# Side-chain swaps in a nanobody against a GIN domain protein

The target is a putative auto-transporter adhesin head GIN domain-containing protein from Sphingomonadales.

Target sequence: MLRNFARALAGVAVMGLATSLAGCDGGNISFNGKKGVPLADLDLSGAAPTGIALLGPDNVRITRGDKLAITVEGEGADKLRFALSEGQLGITREDWKLGQSTRAATVNVTLPALSEVVLAGSGNLTTDQLGGSDAKITVAGSGVVEARAIDAQKLGIDVVGSGKLRAAGKARELKMTVAGSGDAEMDGLTVDDVKVDVAGSGNARFASIGHVNANIMGSGEVRVFGRATCKVSAMGSGKLVCENGVTPNSDKDTAGAADASEDADGQ

Starting nanobody, numbered sequentially along the chain: QLQLVESGGGLVQAGGSLRLSCTASGSVDNMGWFRQGPGKEREFVAYIIIRFGTTYYADSVKGRFTISRDNAKNTLYLQMNSLKSEDTAVYYCAAKNYYDDGGLVWGKGTRVTVSS

The two are predicted to dock like this:
């Protein structure tokens, strides 16, 4: 298929594929330096990716399986573009059309292992696993990511904008940012050690029996289930809620007006 | 220690334009702009995922603001056009180096005032 595509593309690219891509106003999608192609033209001969990025309004459903398989469904699926590079699968939609319909397509992806998901836009991404030594989740925009059965050593989470993350499983370390008004609903995620930054009015929830350090700017709330040792630096009306109470972070991270209630150490 | 220096704020009339800059002193994975208006909480404005080159905007600024980055100068820009009185705020640059520092790092902010 892709060898025939390369030979057909050599003839077709001379005829006009390059011209068609050049004619796309802001519709050319570049992912890790590669332009997206229709699914039929995607080279699947290499190793399966361990990361998936959805850039747009569509839906992605990821399941565990022995090898990479991709199927698409729904109206507008012909507008989907795919790039596979550096262990990452990028999925997007041609921008110059902006989905003149509101109908989202669905991409079903099966792969052996997944350590990173990115959602940039208003779409939805669901995975039945995420793990490895360094796992990452990015929700940028207004969309929703659901990550079931996380099993990671280090887990990085960014929720930026107004979107939502739902996650469950376990990790040893969590570094998380919630920036804007979005939410991380992770009641079923158990983490040993956590560093969390909240900027704005967004919220986060997770379980921990280890150490939790939170920096909160604004009105957002972090809620911890379990008997973690919790420390907070807060500027504004936001808070960290822990079962064993919360102590202030020492000195420089508590700088500013909001640390008046934590001034017990006289520093 | 990662430091962020913003510049470019000032007073501008409604309908006008400003460009903000934020230079990072070290390696960053993601960068963004946030703002805090008078009596309001800090809110998201624009964000870039450097590895993918992907940008995202709050709905309130979409179409008017453009985020961009000069990789050689390690500098993030926010071009603000068609400014409205509700855009009046202190604008903060934020950056994250996922592997090395203790989370999100903030600049000191730059004030933007939109008159009338």

Nothing here is measured: the structures are predicted, and every effect on binding is a computational judgment of the modelled interface.

## Y47N

Y47N, at the start of the nanobody's CDR2, is expected to leave affinity about unchanged. Asn47 still rests against target Val160 but lacks the tyrosine's hydrogen bond to target Asp158. The pose shifts, and binder Asn30 also loses its bond to that aspartate, so these bonds seem dispensable here. The starting design remains the incumbent, the best so far.

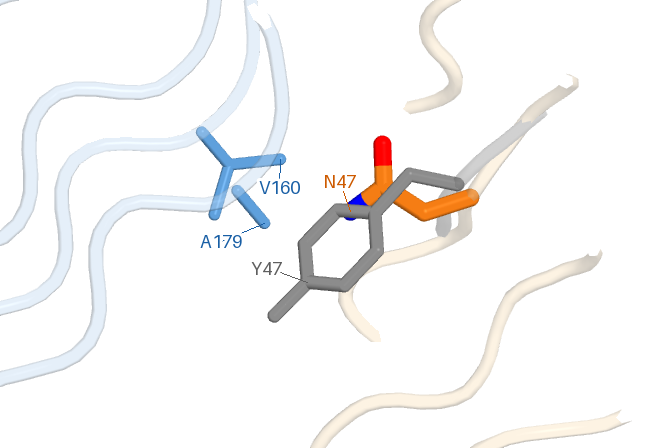
Y47N near target Val160 and Ala179, with the old binder laid onto the new pose, the old side chain gray, the new orange and target residues blue. In every panel, a dashed line is a polar contact in that particular model; the discussion ignores those that don't recur across predictions.

## R51I and G103P

Pairing R51I in CDR2 with G103P in CDR3 is computed to be strongly unfavorable. In the incumbent, Arg51 forms a salt bridge with target Glu116, despite the like charge of target Lys136 nearby, while Gly103 grazes target Lys195 and Asp197. The mutant cannot be placed reliably, so its contacts are unknown. Losing the charge or constraining CDR3 with proline could be responsible.

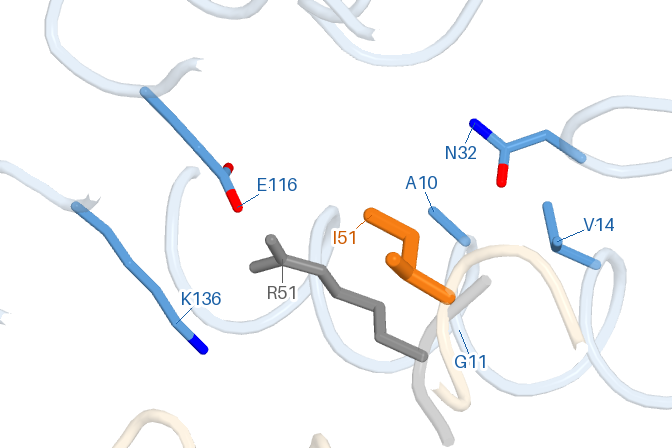
R51I with target Asn32, Glu116 and Lys136.

## F52N and L104Y

The mutant carrying F52N in CDR2 and L104Y in CDR3 is expected to reduce affinity. Phe52 lies against target Phe31, Gln88 and Val118; Leu104 meets target Thr177 and Asp197, hydrogen-bonding to the latter through its backbone. The new pose is too uncertain to interpret, though asparagine offers less nonpolar surface and tyrosine may be too bulky for the leucine's place.

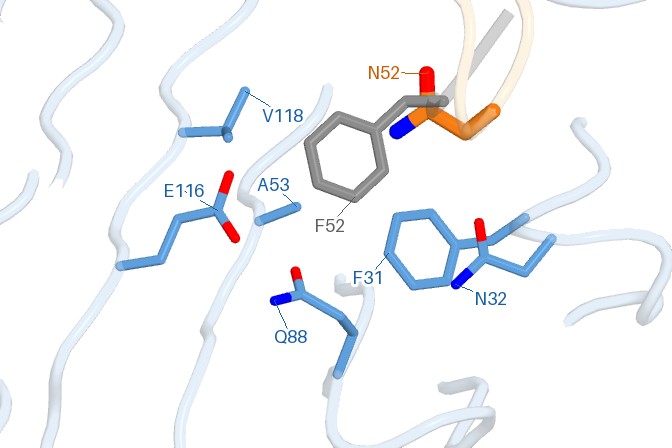
F52N with target Phe31, Gln88 and Val118.

## R51I and Y98P

R51I combined with the CDR3 swap Y98P is computed to be unfavorable. Isoleucine cannot keep the salt bridge to target Glu116, and proline removes the ring lying against target Lys136 and Gly156. Again no dependable pose emerges. Both mutants containing Ile51 fare poorly, which suggests the arginine matters, although neither isolates it.

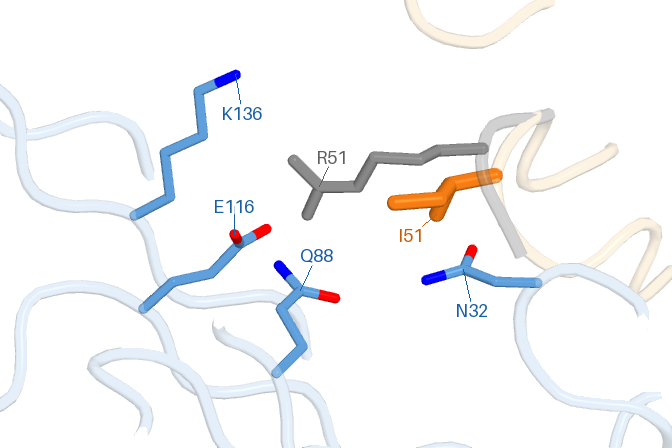
R51I with target Gln88, Glu116 and Lys136.

## G103R

On its own, G103R is expected to enhance affinity. Where glycine hardly reaches the target, Arg103 lies along target Lys195 and Asp197, forms a salt bridge with that aspartate and hydrogen-bonds to the backbone of target Val196. Its length and guanidinium group appear to suit this strand, outweighing contacts lost as the pose shifts, including binder Tyr47's bond to target Asp158. This mutant becomes the incumbent.

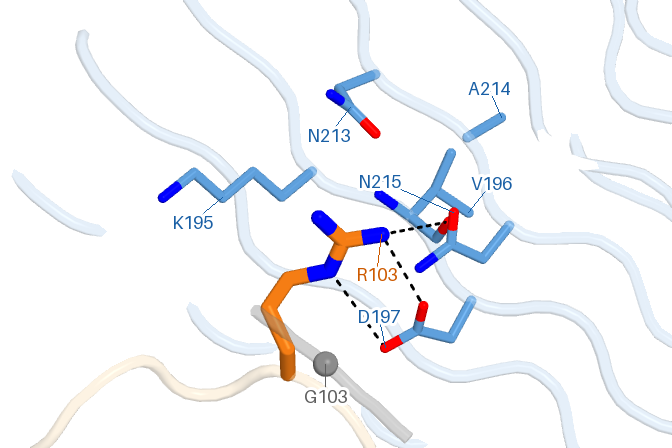
G103R with target Lys195, Val196 and Asp197.

## Y56F, Y98D and R103K

Together, Y56F at the end of CDR2 and Y98D and R103K in CDR3 are expected to reduce affinity sharply. Phe56 keeps its packing but lacks the hydrogen bond to the backbone of target Ala140. Asp98 gains a salt bridge to target Lys136 at the expense of ring packing and a bond to target Asp158. Lys103 only brushes target Asp197, hinting that positive charge alone cannot replace arginine, though any of these swaps may contribute.

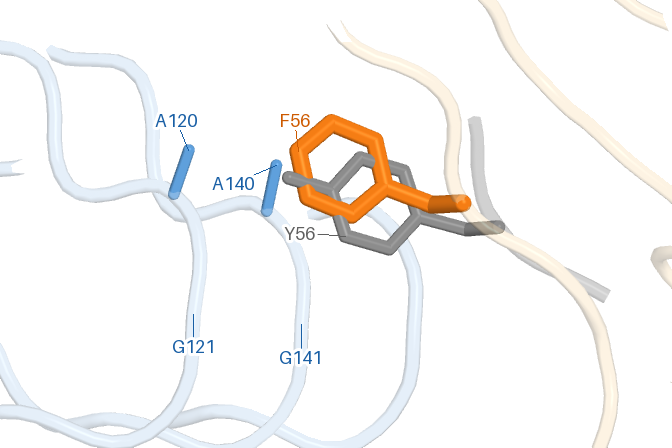
Y56F with target Ala120, Ala140 and Gly141.

## T54G and T55W

The neighboring CDR2 swaps T54G and T55W are computed to be unfavorable. Gly54 gives up a faint contact with target Ala120, while Trp55 reaches target Gly23 from a position that had no lasting partner. The contacts do not readily explain the decline; perhaps glycine loosens the loop.

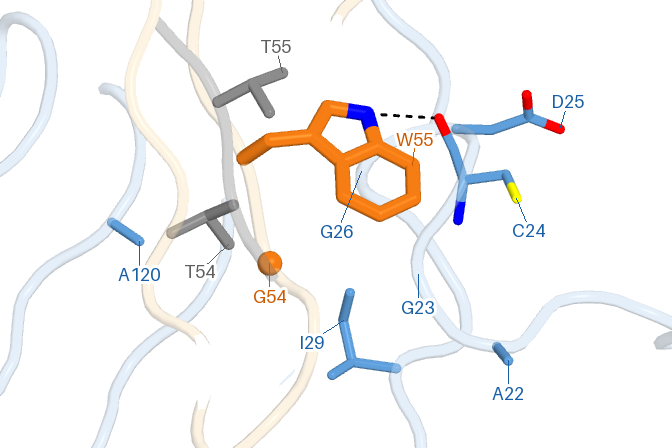
T54G and T55W with target Gly23 and Ala120.

## F52Y, T54I and T55I

Changing CDR2 with F52Y, T54I and T55I is computed to be favorable. Tyr52 stays on target Val118, adds a hydrogen bond to target Glu116, and trades target Phe31 for Val12 and Ala13, pairing its backbone with that of Val12. Ile54 settles onto target Ala120, which threonine only skimmed, while position 55 still has no consistent partner. The added hydroxyl and fuller nonpolar contact are both plausible causes. All three swaps join Arg103 in the incumbent.

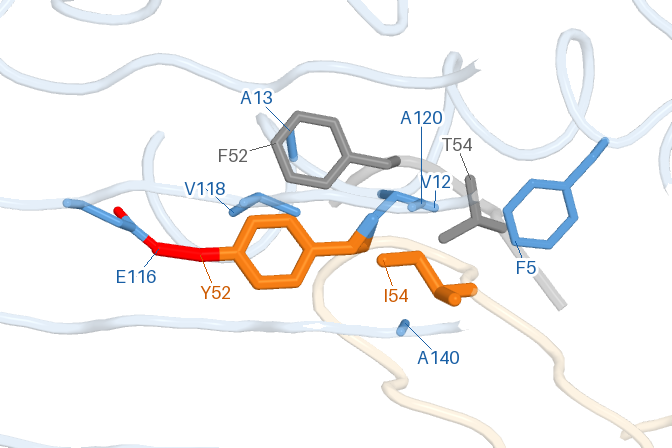
F52Y and T54I with target Val12, Glu116, Val118 and Ala120.

## Y47P and V105L

With Y47P and the CDR3 swap V105L, affinity is expected to fall steeply. Pro47 retains target Val160 but loses target Ala179, and neither side chain at binder position 105 steadily touches the target. Binder Arg103 also loses its packing against target Asp197. Since asparagine is tolerated at position 47 in the starting design, distortion of the strand by proline seems likelier than a strict need for tyrosine.

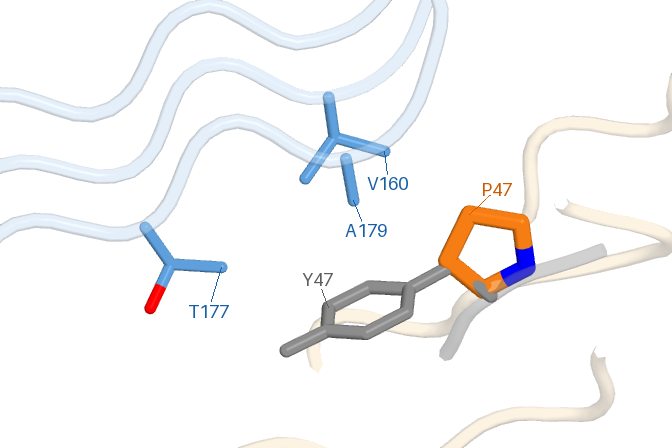
Y47P with target Val160, Thr177 and Ala179.

## I49V, R51F and L104V

I49V and R51F in CDR2, together with L104V, are computed to be highly unfavorable. The valines change little directly: Val49 remains marginal at target Thr138, and Val104 preserves the leucine's contacts. Phe51 finds packing against target Arg7, Asn32 and Gln88 but forfeits the salt bridge to target Glu116. That again suggests a role for Arg51's charge, although the shifted pose also costs binder Arg103 some packing.

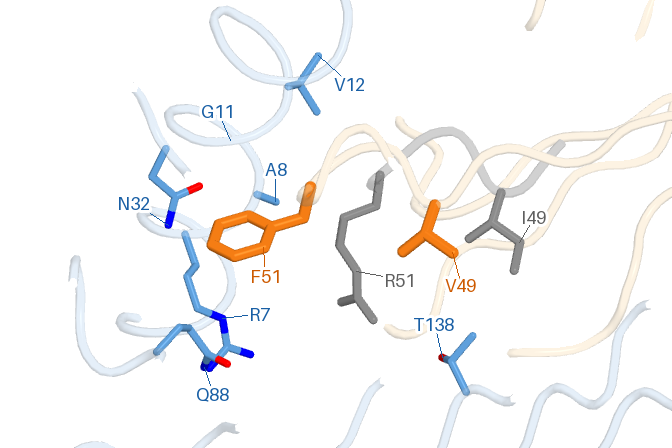
R51F and I49V with target Arg7, Asn32, Gln88 and Thr138.

## Y99H and R103E

The CDR3 pair Y99H and R103E is expected to reduce affinity greatly. Position 99 has no stable contact before or after. Glu103 forms a salt bridge with target Lys195 and a hydrogen bond with target Asn215, but abandons the arginine's bonds to target Val196, Asp197 and Asn213. The new partners apparently fail to compensate, perhaps because a carboxylate sits poorly near that aspartate.

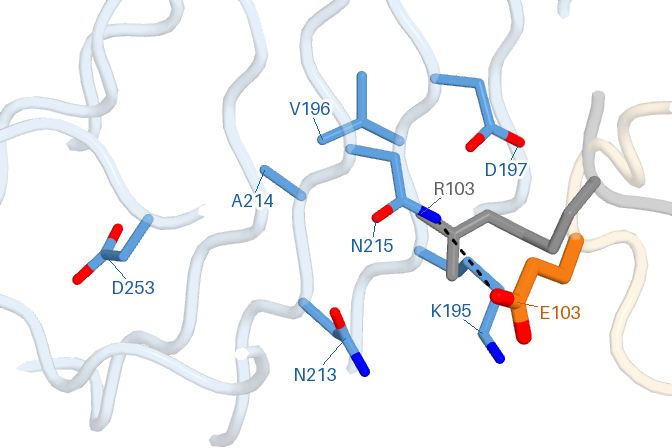
R103E with target Lys195, Asp197, Asn213 and Asn215.

## Y52V, Y98L and G102S

Combining Y52V with Y98L and G102S in CDR3 is computed to be markedly unfavorable. Val52 scarcely reaches target Val118 and loses the tyrosine's bonds to target Val12 and Glu116. Leu98, like Tyr98 in this incumbent, has no persistent contact, and position 102 stays peripheral. The missing ring at 52 is the most visible loss, though the other swaps could alter the shape of CDR3.

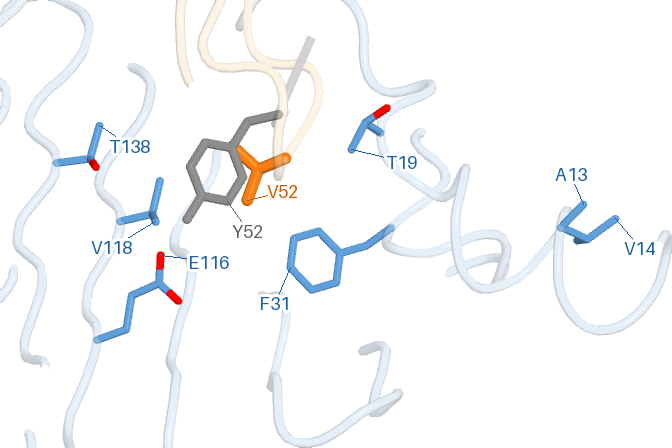
Y52V with target Ala13, Glu116 and Val118.

## Y98W and Y99R

Y98W and Y99R together are expected to enhance affinity. Where Tyr98 had slipped out of contact, Trp98 spreads across target Lys136, Gly156, Asp158 and Lys175. A broad indole suits the flat surface over a glycine and the aliphatic stems of lysines. Arg99 makes no steady contact, so tryptophan is the likelier contributor, although it is not tested alone. Both swaps enter the incumbent.

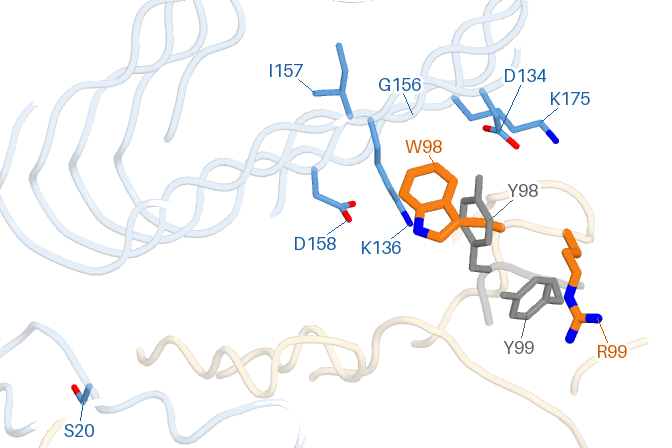
Y98W and Y99R with target Lys136, Gly156, Asp158 and Lys175.

## Y56T, K96T and R103M

For Y56T with the CDR3 swaps K96T and R103M, a large reduction in affinity is expected. Thr56 touches target Ala140 instead of covering target Gly141 and Gly161. Thr96 loses the lysine's salt bridge to target Asp158 and hydrogen bond to target Thr177. Met103 still lies along target Lys195 to Asp197, but without the arginine's polar bonds. Packing alone seems a poor substitute for pairing with these aspartates, though the three effects cannot be separated.

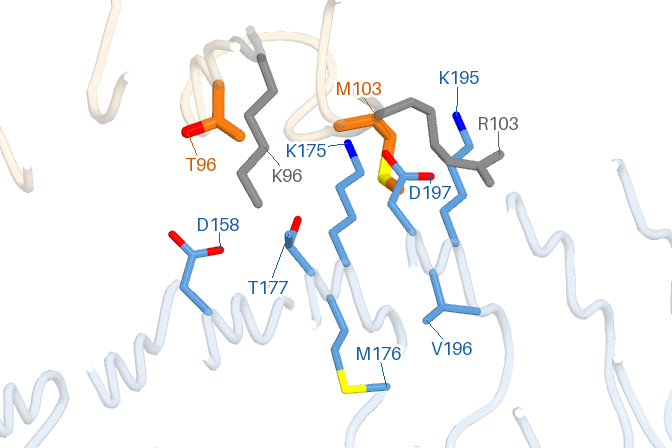
R103M and K96T with target Asp158, Thr177, Lys195 and Asp197.

## F52Y, T54I, T55I, Y98W, Y99R and G103R together

The best design overall carries these six swaps. It is computed to be far more favorable than the start, and its interface is predicted with confidence.

Final sequence: QLQLVESGGGLVQAGGSLRLSCTASGSVDNMGWFRQGPGKEREFVAYIIIRYGIIYYADSVKGRFTISRDNAKNTLYLQMNSLKSEDTAVYYCAAKNWRDDGRLVWGKGTRVTVSS

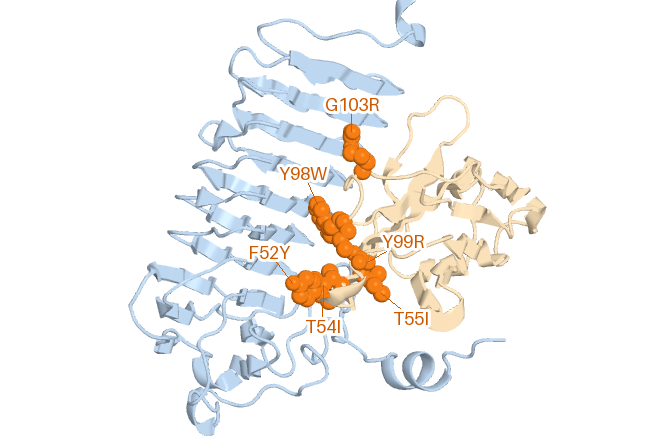
The whole final complex, with the target pale blue, the binder pale orange and side chains that differ from the start as orange spheres.

## What this target wants

The predictions favor long basic side chains facing the acidic residues on the target's strands: binder Arg51 at Glu116, Lys96 at Asp158 and Arg103 at Asp197. The case for Arg103 is clearest, since a single swap isolates its benefit. They also favor large aromatics, with Trp98 over target Gly156 and Tyr52 on target Val118. In the final pose, that tyrosine also meets target Phe31 and hydrogen-bonds to target Gln88 and Glu116.

Around these, nonpolar Ile54 covers target Ala120, the Tyr56 ring covers target Gly141 and Gly161, and Leu104 rests on target Thr177 and Asp197. The nanobody's framework contributes too, though no swap tests it: Phe34, Phe44 and Trp106 cover a nonpolar stretch including target Val160, Ala179, Ala199 and Met217, while binder Glu41 hydrogen-bonds to target Ser237.

The predictions disfavor mutants that remove the charge at binder positions 51 or 96, replace Arg103 even with lysine, shrink the aromatic at 52, or put proline at 47, 98 or 103. Each of those cautions comes from combined swaps, so the blame on any one residue remains an inference.